# Substitutions in a nanobody against an HPt domain

The surface this nanobody covers is built from helices of an HPt domain-containing protein from Ruegeria profundi. It mixes hydrophobic side chains with small polar residues and a few charges.

Target sequence: MADLPLDADIFDTLQDTMGEGFVEDLVNTFLEEAPGLIKEMKAAMVVGDADKFRRGAHSLKSNANVFGATDLAKQARQLELGGLNSDNGPQIEALEDRYAEASAALIEWRDG

Starting nanobody: EVQLVESGGGLVQAGGSLRLSCVASGITVDDGLRAWYRQPPGNERDWVATIFSSGEFFADSVKGRFTVSRDNAKNTLYLQMNSLEPEDTATYYCWDMSRQIWGQGTLVTVSS

Structure prediction before any mutation:
Amino acid sequence: MADLPLDADIFDTLQDTMGEGFVEDLVNTFLEEAPGLIKEMKAAMVVGDADKFRRGAHSLKSNANVFGATDLAKQARQLELGGLNSDNGPQIEALEDRYAEASAALIEWRDG
Amino acid sequence: EVQLVESGGGLVQAGGSLRLSCVASGITVDDGLRAWYRQPPGNERDWVATIFSSGEFFADSVKGRFTVSRDNAKNTLYLQMNSLEPEDTATYYCWDMSRQIWGQGTLVTVSS
Repeated sequence: MADLPLDADIFDTLQDTMGEGFVEDLVNTFLEEAPGLIKEMKAAMVVGDADKFRRGAHSLKSNANVFGATDLAKQARQLELGGLNSDNGPQIEALEDRYAEASAALIEWRDG
Repeated sequence: EVQLVESGGGLVQAGGSLRLSCVASGITVDDGLRAWYRQPPGNERDWVATIFSSGEFFADSVKGRFTVSRDNAKNTLYLQMNSLEPEDTATYYCWDMSRQIWGQGTLVTVSS
């Protein structure tokens, strides 16, 4: 239980509060939009737009926390706080890994 | 300390409009999922509307009449209520999923 990509207490609370069918709508919204947030952060890195980079990281952090995707949220928070820097390449790769883990867990929950 | 404070409630005639505000104070800016609920006199708290990422979601009973929005610069969530009906009479509450906190509520009374 403690080893899941999603915090069970947070995710169960979301389901209890909103209802399972509605949580599926939230999951679908997240899966549809999160890749775009990461793409915008990458574009911001290329052009040096520090504000857009931090805003994308903030949004991803906030949205990941809704589902209890705490590792993804922590990585996004690090990018939000650190801003643009020479380590962003590896940091974005780590963010993408955390997203893959969280999205797989959400899809498994939705489709299982 | 994070607090949610609702305002904008009052007495309005059927067919009228009101705009409710929910101001977050003491905030770290975490705007992942916020919602409006309402509690009619003597009844359970019912879901009204949710804003999550770019998605906006509404209970069937208010769909087409209510809209939800947020202003992150002001840390404020809004509920625009149009074409109000006596059945909309309730105390309206703002809810923040990430911190699992509720506001104090604002009373809306719709007279026939």

All structures and outcomes here are model predictions, and experiments might show different effects on binding.

At the start, the binder's CDR2 rests F52 and F57 on a hydrophobic patch around target L26 and hydrogen bonds to target E33. CDR1 meets target H58 and S62, while CDR3 lies against target L14, T17 and M18. Numbering is sequential along each chain, not by an antibody scheme. Each step alters the binder and is compared with the baseline, the best design so far.

## Step 1: S54->L

What S54->L does, basically, is reduce predicted binding. In CDR2, S54 hydrogen bonds to target E33 through both backbone and side chain. Leucine has no hydroxyl to offer, and the variant cannot be placed reliably on the target. S54 stays.

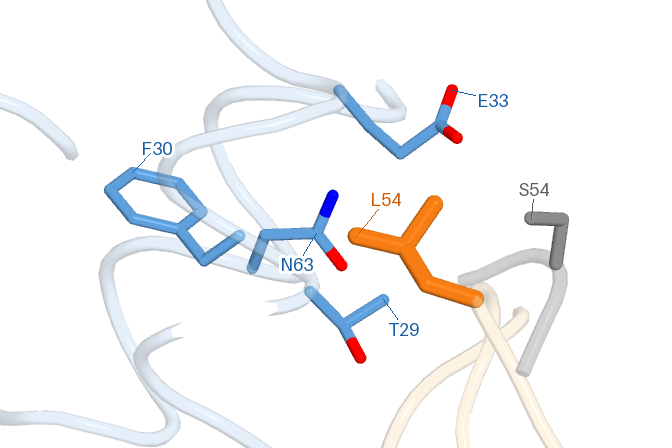
S54->L near target T29, F30, E33 and N63, with the old side chain gray, the new one orange and target residues blue. The close-ups each come from a single predicted structure, whose polar contacts are dashed; the text follows the consensus of the predictions, so the two can differ.

## Step 2: D30->M and W95->F

Compared with the baseline, D30->M with W95->F is predicted to enhance affinity. In CDR1, position 30 gives up its hydrogen bond to target S62, and V29 loses its backbone bond to target H58. In CDR3, the smaller F95 keeps target T17 but leaves M18, while binder M97 gains target T13 and T17. Closer CDR3 packing may outweigh the losses, but neither substitution can be credited alone. Both enter the baseline.

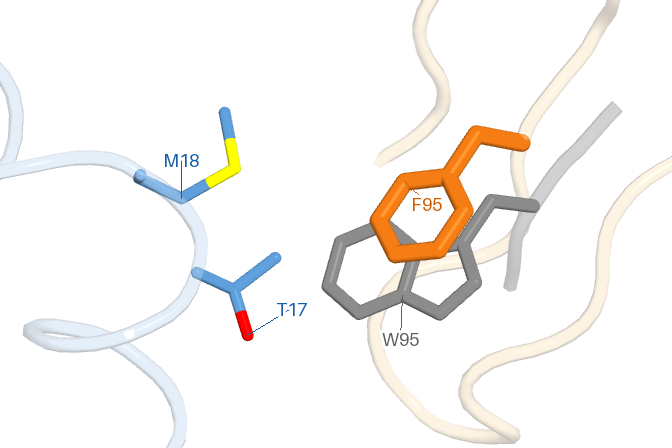
W95->F beside target T17 and M18.

## Step 3: F52->N

As far as predicted binding goes, F52->N is strongly detrimental. This CDR2 ring contacts target L26, T29, F30, N63, V66 and F67. A small polar amide probably cannot fill that largely hydrophobic site, and no dependable binding mode emerges. F52 stays.

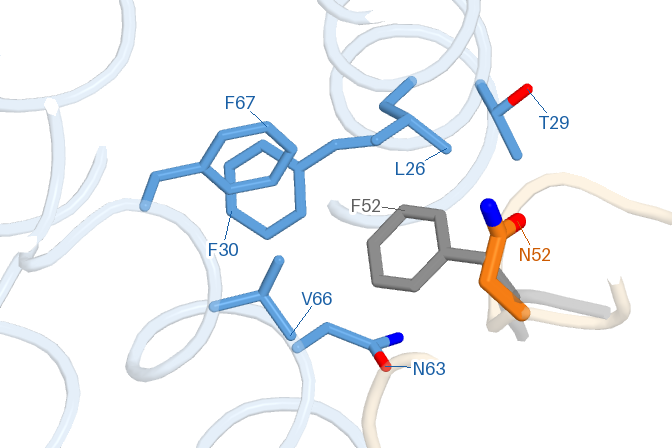
F52->N, overlaid on the earlier design's pose, with target L26, T29, F30, N63, V66 and F67.

## Step 4: D31->Y and G55->F

What D31->Y and G55->F do together is sharply reduce predicted binding. D31 in CDR1 grazes target S62, and G55 in CDR2 grazes target T29 and E33. With rings at both positions, the complex becomes uncertain. Either ring could crowd the interface, and neither is kept.

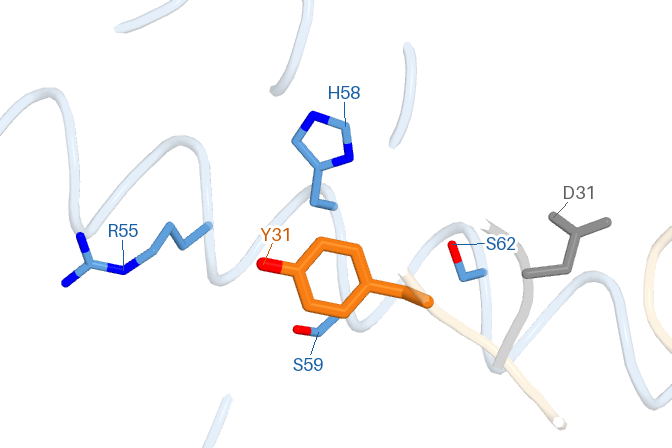
D31->Y near target R55, H58, S59 and S62.

## Step 5: G55->A

Against the baseline, G55->A is predicted to enhance affinity. Like glycine, alanine only brushes target T29 and E33, so the contacts do not explain the gain. The methyl group may steady the loop or fill a small gap. A55 joins the baseline.

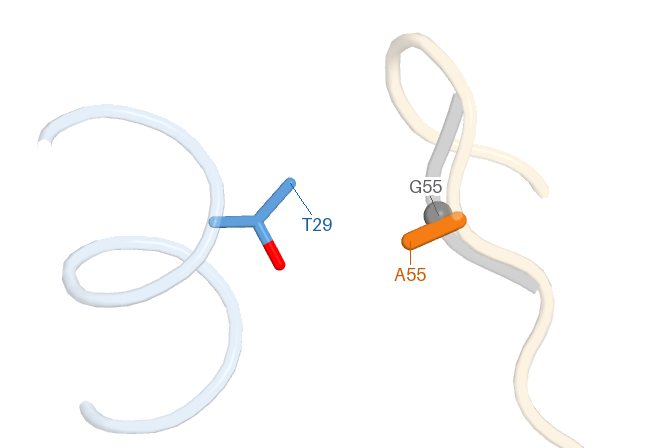
G55->A beside target T29.

## Step 6: G32->Y and Q100->V

For modelled binding, G32->Y with Q100->V is highly detrimental. In CDR1, light contact with target S62 and N63 shifts to K61 and S62. In CDR3, valine loses glutamine's faint contact with target T13 and T17. Binder S53 gains a hydrogen bond to target N63, but binder M97 leaves target T13. The two effects cannot be separated, and both substitutions are dropped.

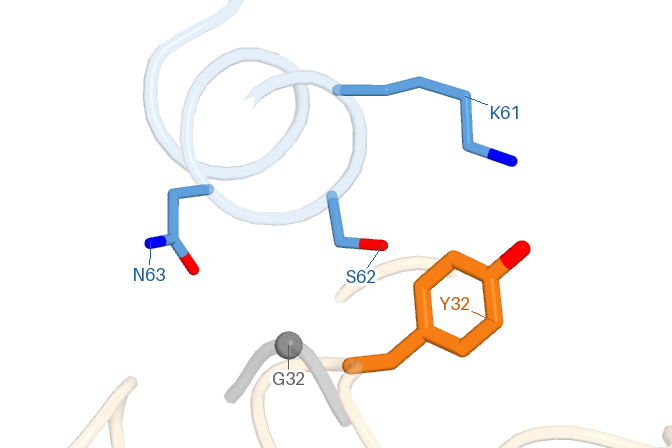
G32->Y near target K61, S62 and N63.

## Step 7: V29->D and Q100->L

The combined effect of V29->D and Q100->L is to reduce predicted binding. Aspartate loses valine's packing against target H58, while leucine settles on target T13. Binder D31 gains contact with target S62, and binder R34 hydrogen bonds to target S62 and N63. However, binder L33 leaves target L26 and V66, and binder M97 leaves target T13. The new contacts apparently do not repay the lost packing, so the baseline stands.

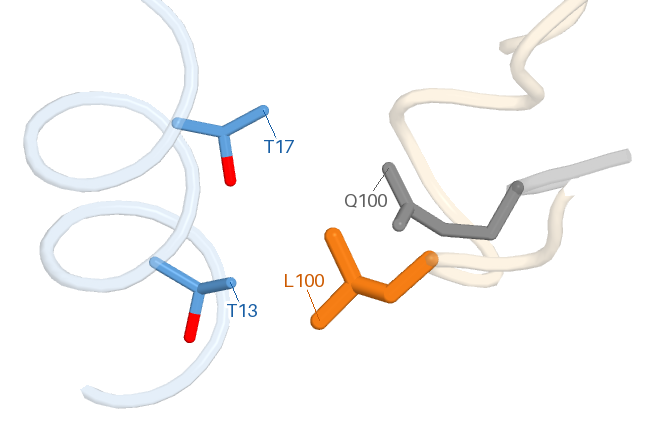
Q100->L near target T13 and T17.

## Step 8: S54->P

Relative to the baseline, S54->P is predicted to reduce affinity greatly. Serine hydrogen bonds to target E33, whereas proline has neither a hydroxyl nor a backbone NH and may also distort the loop. The variant finds no convincing fit and is discarded.

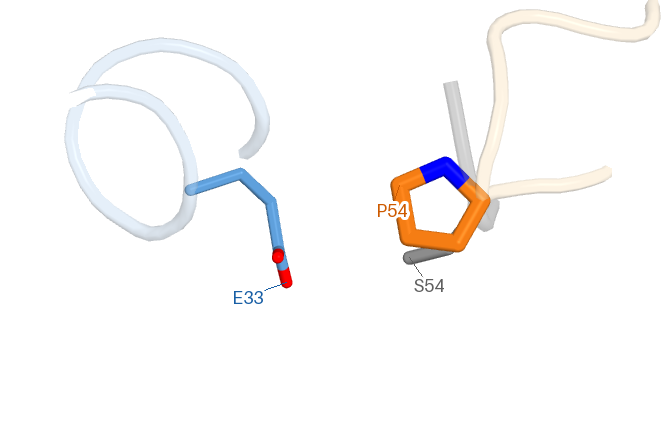
S54->P beside target E33.

## Step 9: Q100->Y

Where predicted binding is concerned, Q100->Y is detrimental. Glutamine skims target T13 and T17, while tyrosine makes no lasting contact. So small a change does not clearly explain the decline. Q100 stays.

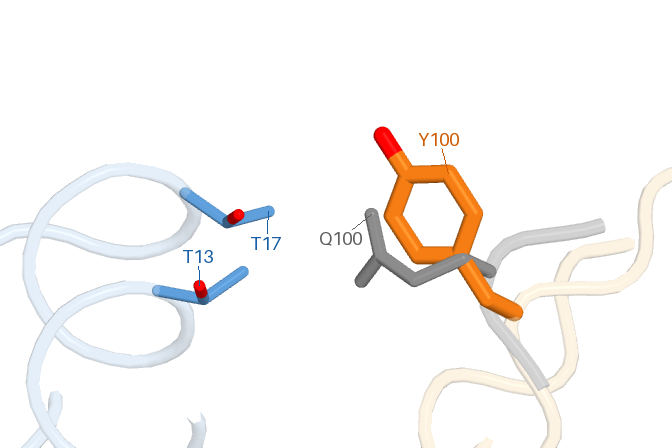
Q100->Y near target T13 and T17.

## Step 10: F52->K

What F52->K does is severely reduce predicted binding. Lysine brings a charge to the site around target L26, F30, V66 and F67, and the binder's placement becomes unreliable. As with asparagine, a polar group seems a poor replacement for the ring. F52 is retained.

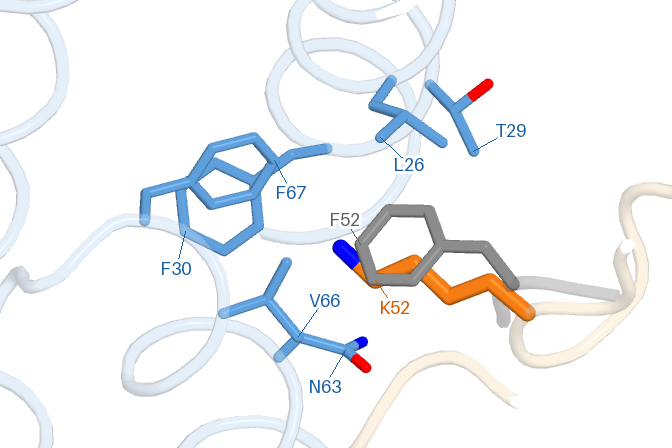
F52->K, overlaid on the earlier design's pose, with target L26, T29, F30, N63, V66 and F67.

## Step 11: D31->G

Compared with the baseline, D31->G is predicted to enhance affinity. Here D31 packs against and hydrogen bonds to target H58, whereas glycine only skirts target S59, S62 and N63. Binder V29 also leaves H58, but binder M30 now lies against target R55 and H58 and makes a backbone hydrogen bond to the histidine. Glycine probably lets CDR1 settle differently. G31 is carried forward.

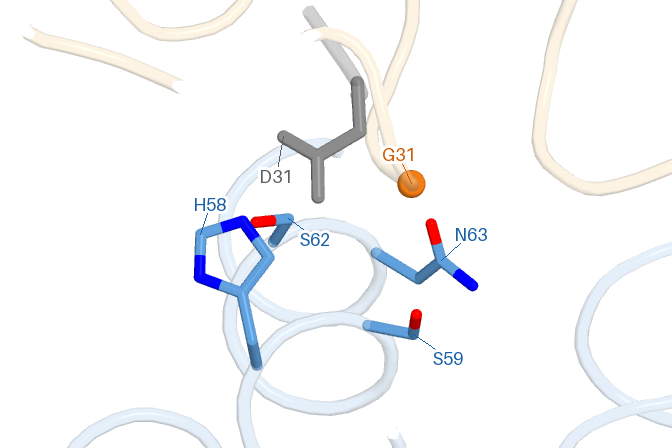
D31->G near target H58, S59, S62 and N63.

## Step 12: S54->K

As far as predicted binding goes, S54->K is roughly neutral. Lysine keeps the backbone hydrogen bond to target E33 and replaces the hydroxyl's bond with packing against that glutamate. The hydroxyl is thus replaceable, perhaps because a positive side chain suits this acidic neighbor. With no clear gain, S54 stays.

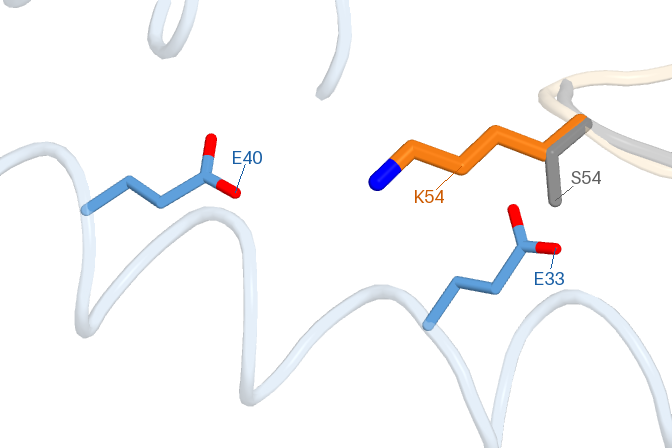
S54->K near target E33 and E40.

## Step 13: M97->R

What M97->R does is greatly reduce predicted binding. Methionine in CDR3 lies across target T13, L14 and T17, an uncharged patch likely to suit a guanidinium group poorly. The modelled complex is no longer well defined, and M97 stays.

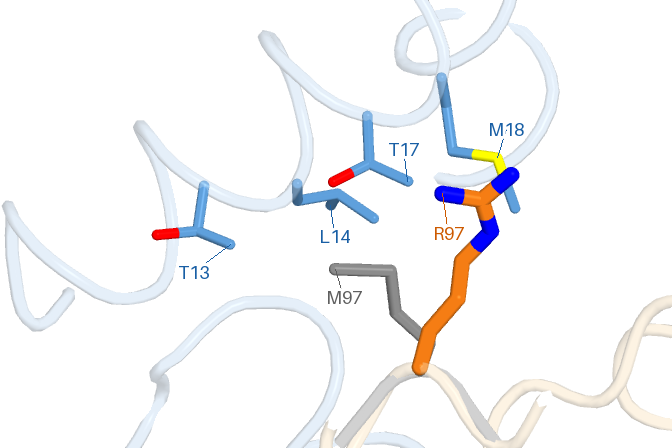
M97->R, overlaid on the earlier design's pose, with target T13, L14, T17 and M18.

## Step 14: F95->T

Against the baseline, F95->T is predicted to reduce affinity sharply. Threonine loses the ring's contact with target T17, and binder M97 comes away from target T13 and L14. This suggests that the ring also supports its CDR3 neighbor. F95 is retained.

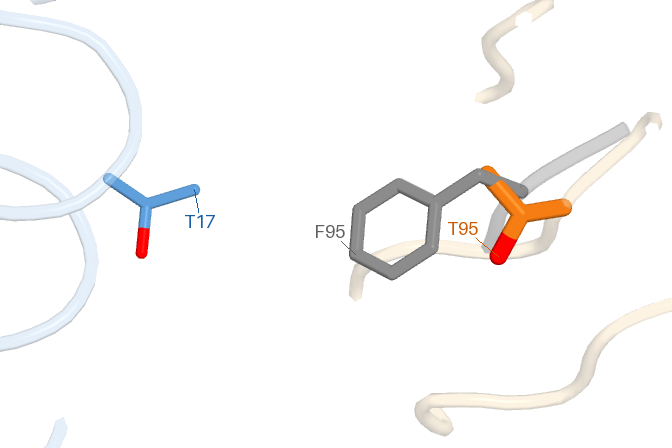
F95->T beside target T17.

## Step 15: G32->L

For predicted binding, G32->L is strongly detrimental. Glycine now makes a backbone hydrogen bond to target N63, and leucine leaves the binder without a credible placement. This close approach probably allows little room for a side chain, consistent with the earlier pair containing Y32. G32 stays.

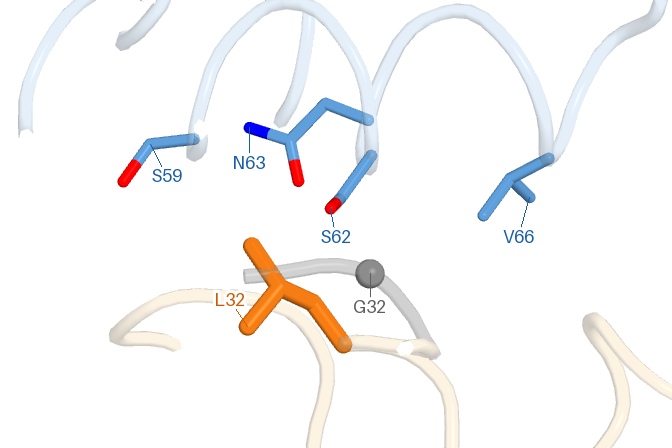
G32->L near target S59, S62, N63 and V66.

## Step 16: S54->R and F95->L

What S54->R and F95->L do jointly is reduce predicted binding. Arginine loses serine's hydrogen bonds and hardly reaches target E33, while leucine only grazes target T17 and M18. Binder Y37 and S98 gain hydrogen bonds to the backbones of target T17 and S62, respectively. Meanwhile, binder M30 stops packing against target H58, and binder F52 leaves target V66. Either substitution could be responsible, and neither is kept.

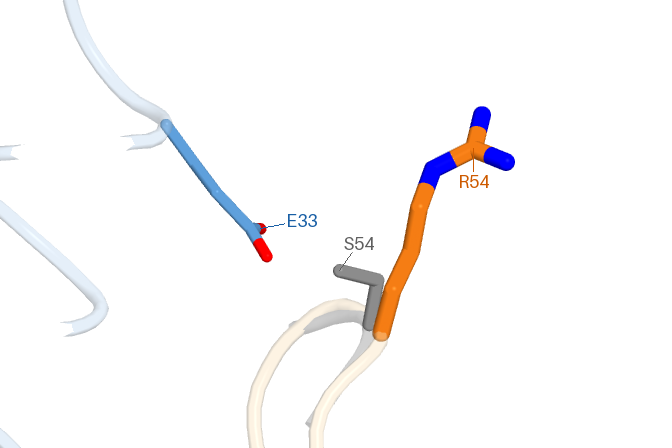
S54->R beside target E33.

## Step 17: M97->W

Relative to the baseline, M97->W is predicted to roughly preserve affinity. Tryptophan keeps target T13, L14 and T17 and extends to target M18 and V66. The site evidently tolerates a larger hydrophobic group, though the wider contact brings no clear benefit. M97 stays.

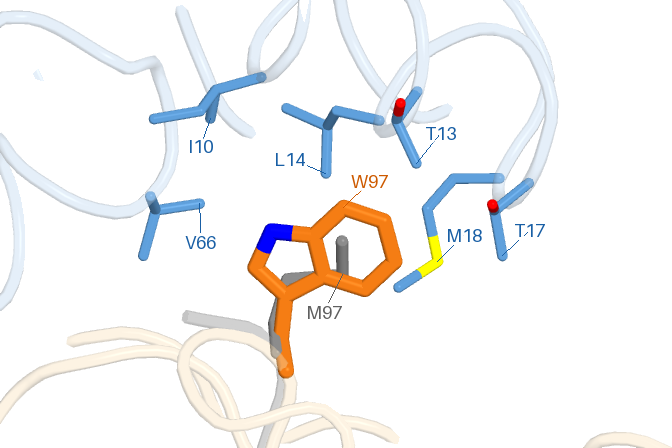
M97->W among target I10, T13, L14, T17, M18 and V66.

## Step 18: A55->Y

As far as modelled binding goes, A55->Y is highly detrimental. Alanine now rests on target T29. Tyrosine keeps that contact, adds target E33 and hydrogen bonds to target E32, while binder Y37 bonds to the backbone of target T17. Yet binder S54 loses its backbone bond to target E33, so the ring may displace the CDR2 turn. A55 stays.

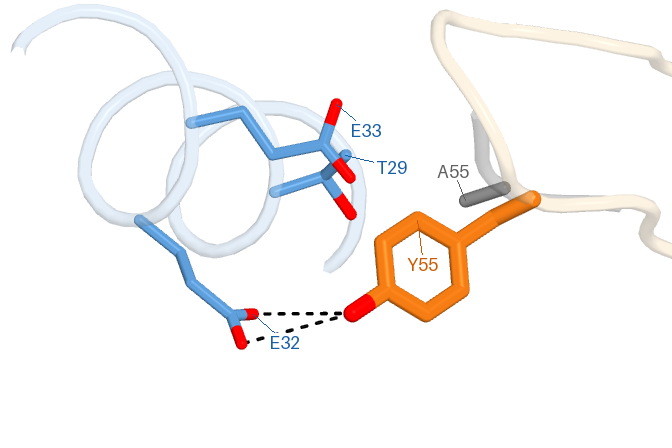
A55->Y near target T29, E32 and E33.

## The resulting design

The best design carries D30->M, D31->G, G55->A and W95->F. It is predicted to bind far better than the starting nanobody, and its interface is modelled with confidence.

Final sequence: EVQLVESGGGLVQAGGSLRLSCVASGITVMGGLRAWYRQPPGNERDWVATIFSSAEFFADSVKGRFTVSRDNAKNTLYLQMNSLEPEDTATYYCFDMSRQIWGQGTLVTVSS

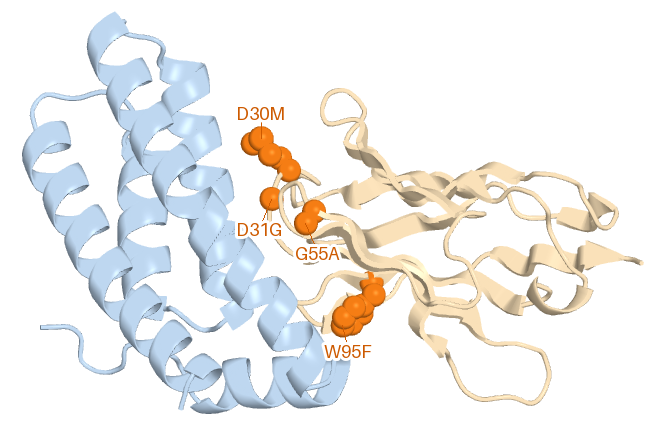
The final complex, with the target pale blue, the binder pale orange and side chains that differ from the start as orange spheres.

## What this target wants from a binder

The predictions favor a hydrophobic center, with binder F52 against target L26, F30, V66 and F67. Binder L33, W47, T50 and F57 extend that packing, although they are not varied here. Near target T13, L14 and T17, the preference is for an aromatic ring at binder position 95 and methionine or tryptophan at 97.

At the edges, the predictions favor a close backbone fit. Binder S53 and S54 hydrogen bond to target E33, with lysine tolerated at 54 and a small alanine preferred at 55. Glycines at 31 and 32 accompany a CDR1 arrangement in which T28 and M30 meet target H58 and the G32 backbone bonds to target N63.

The predictions disfavor polar or charged replacements for binder F52, arginine at 97, threonine at 95, leucine or proline at 54, tyrosine at 100, and bulk at 32 or 55. Added contacts offer little when they come at the cost of the central packing or the backbone bond to target E33.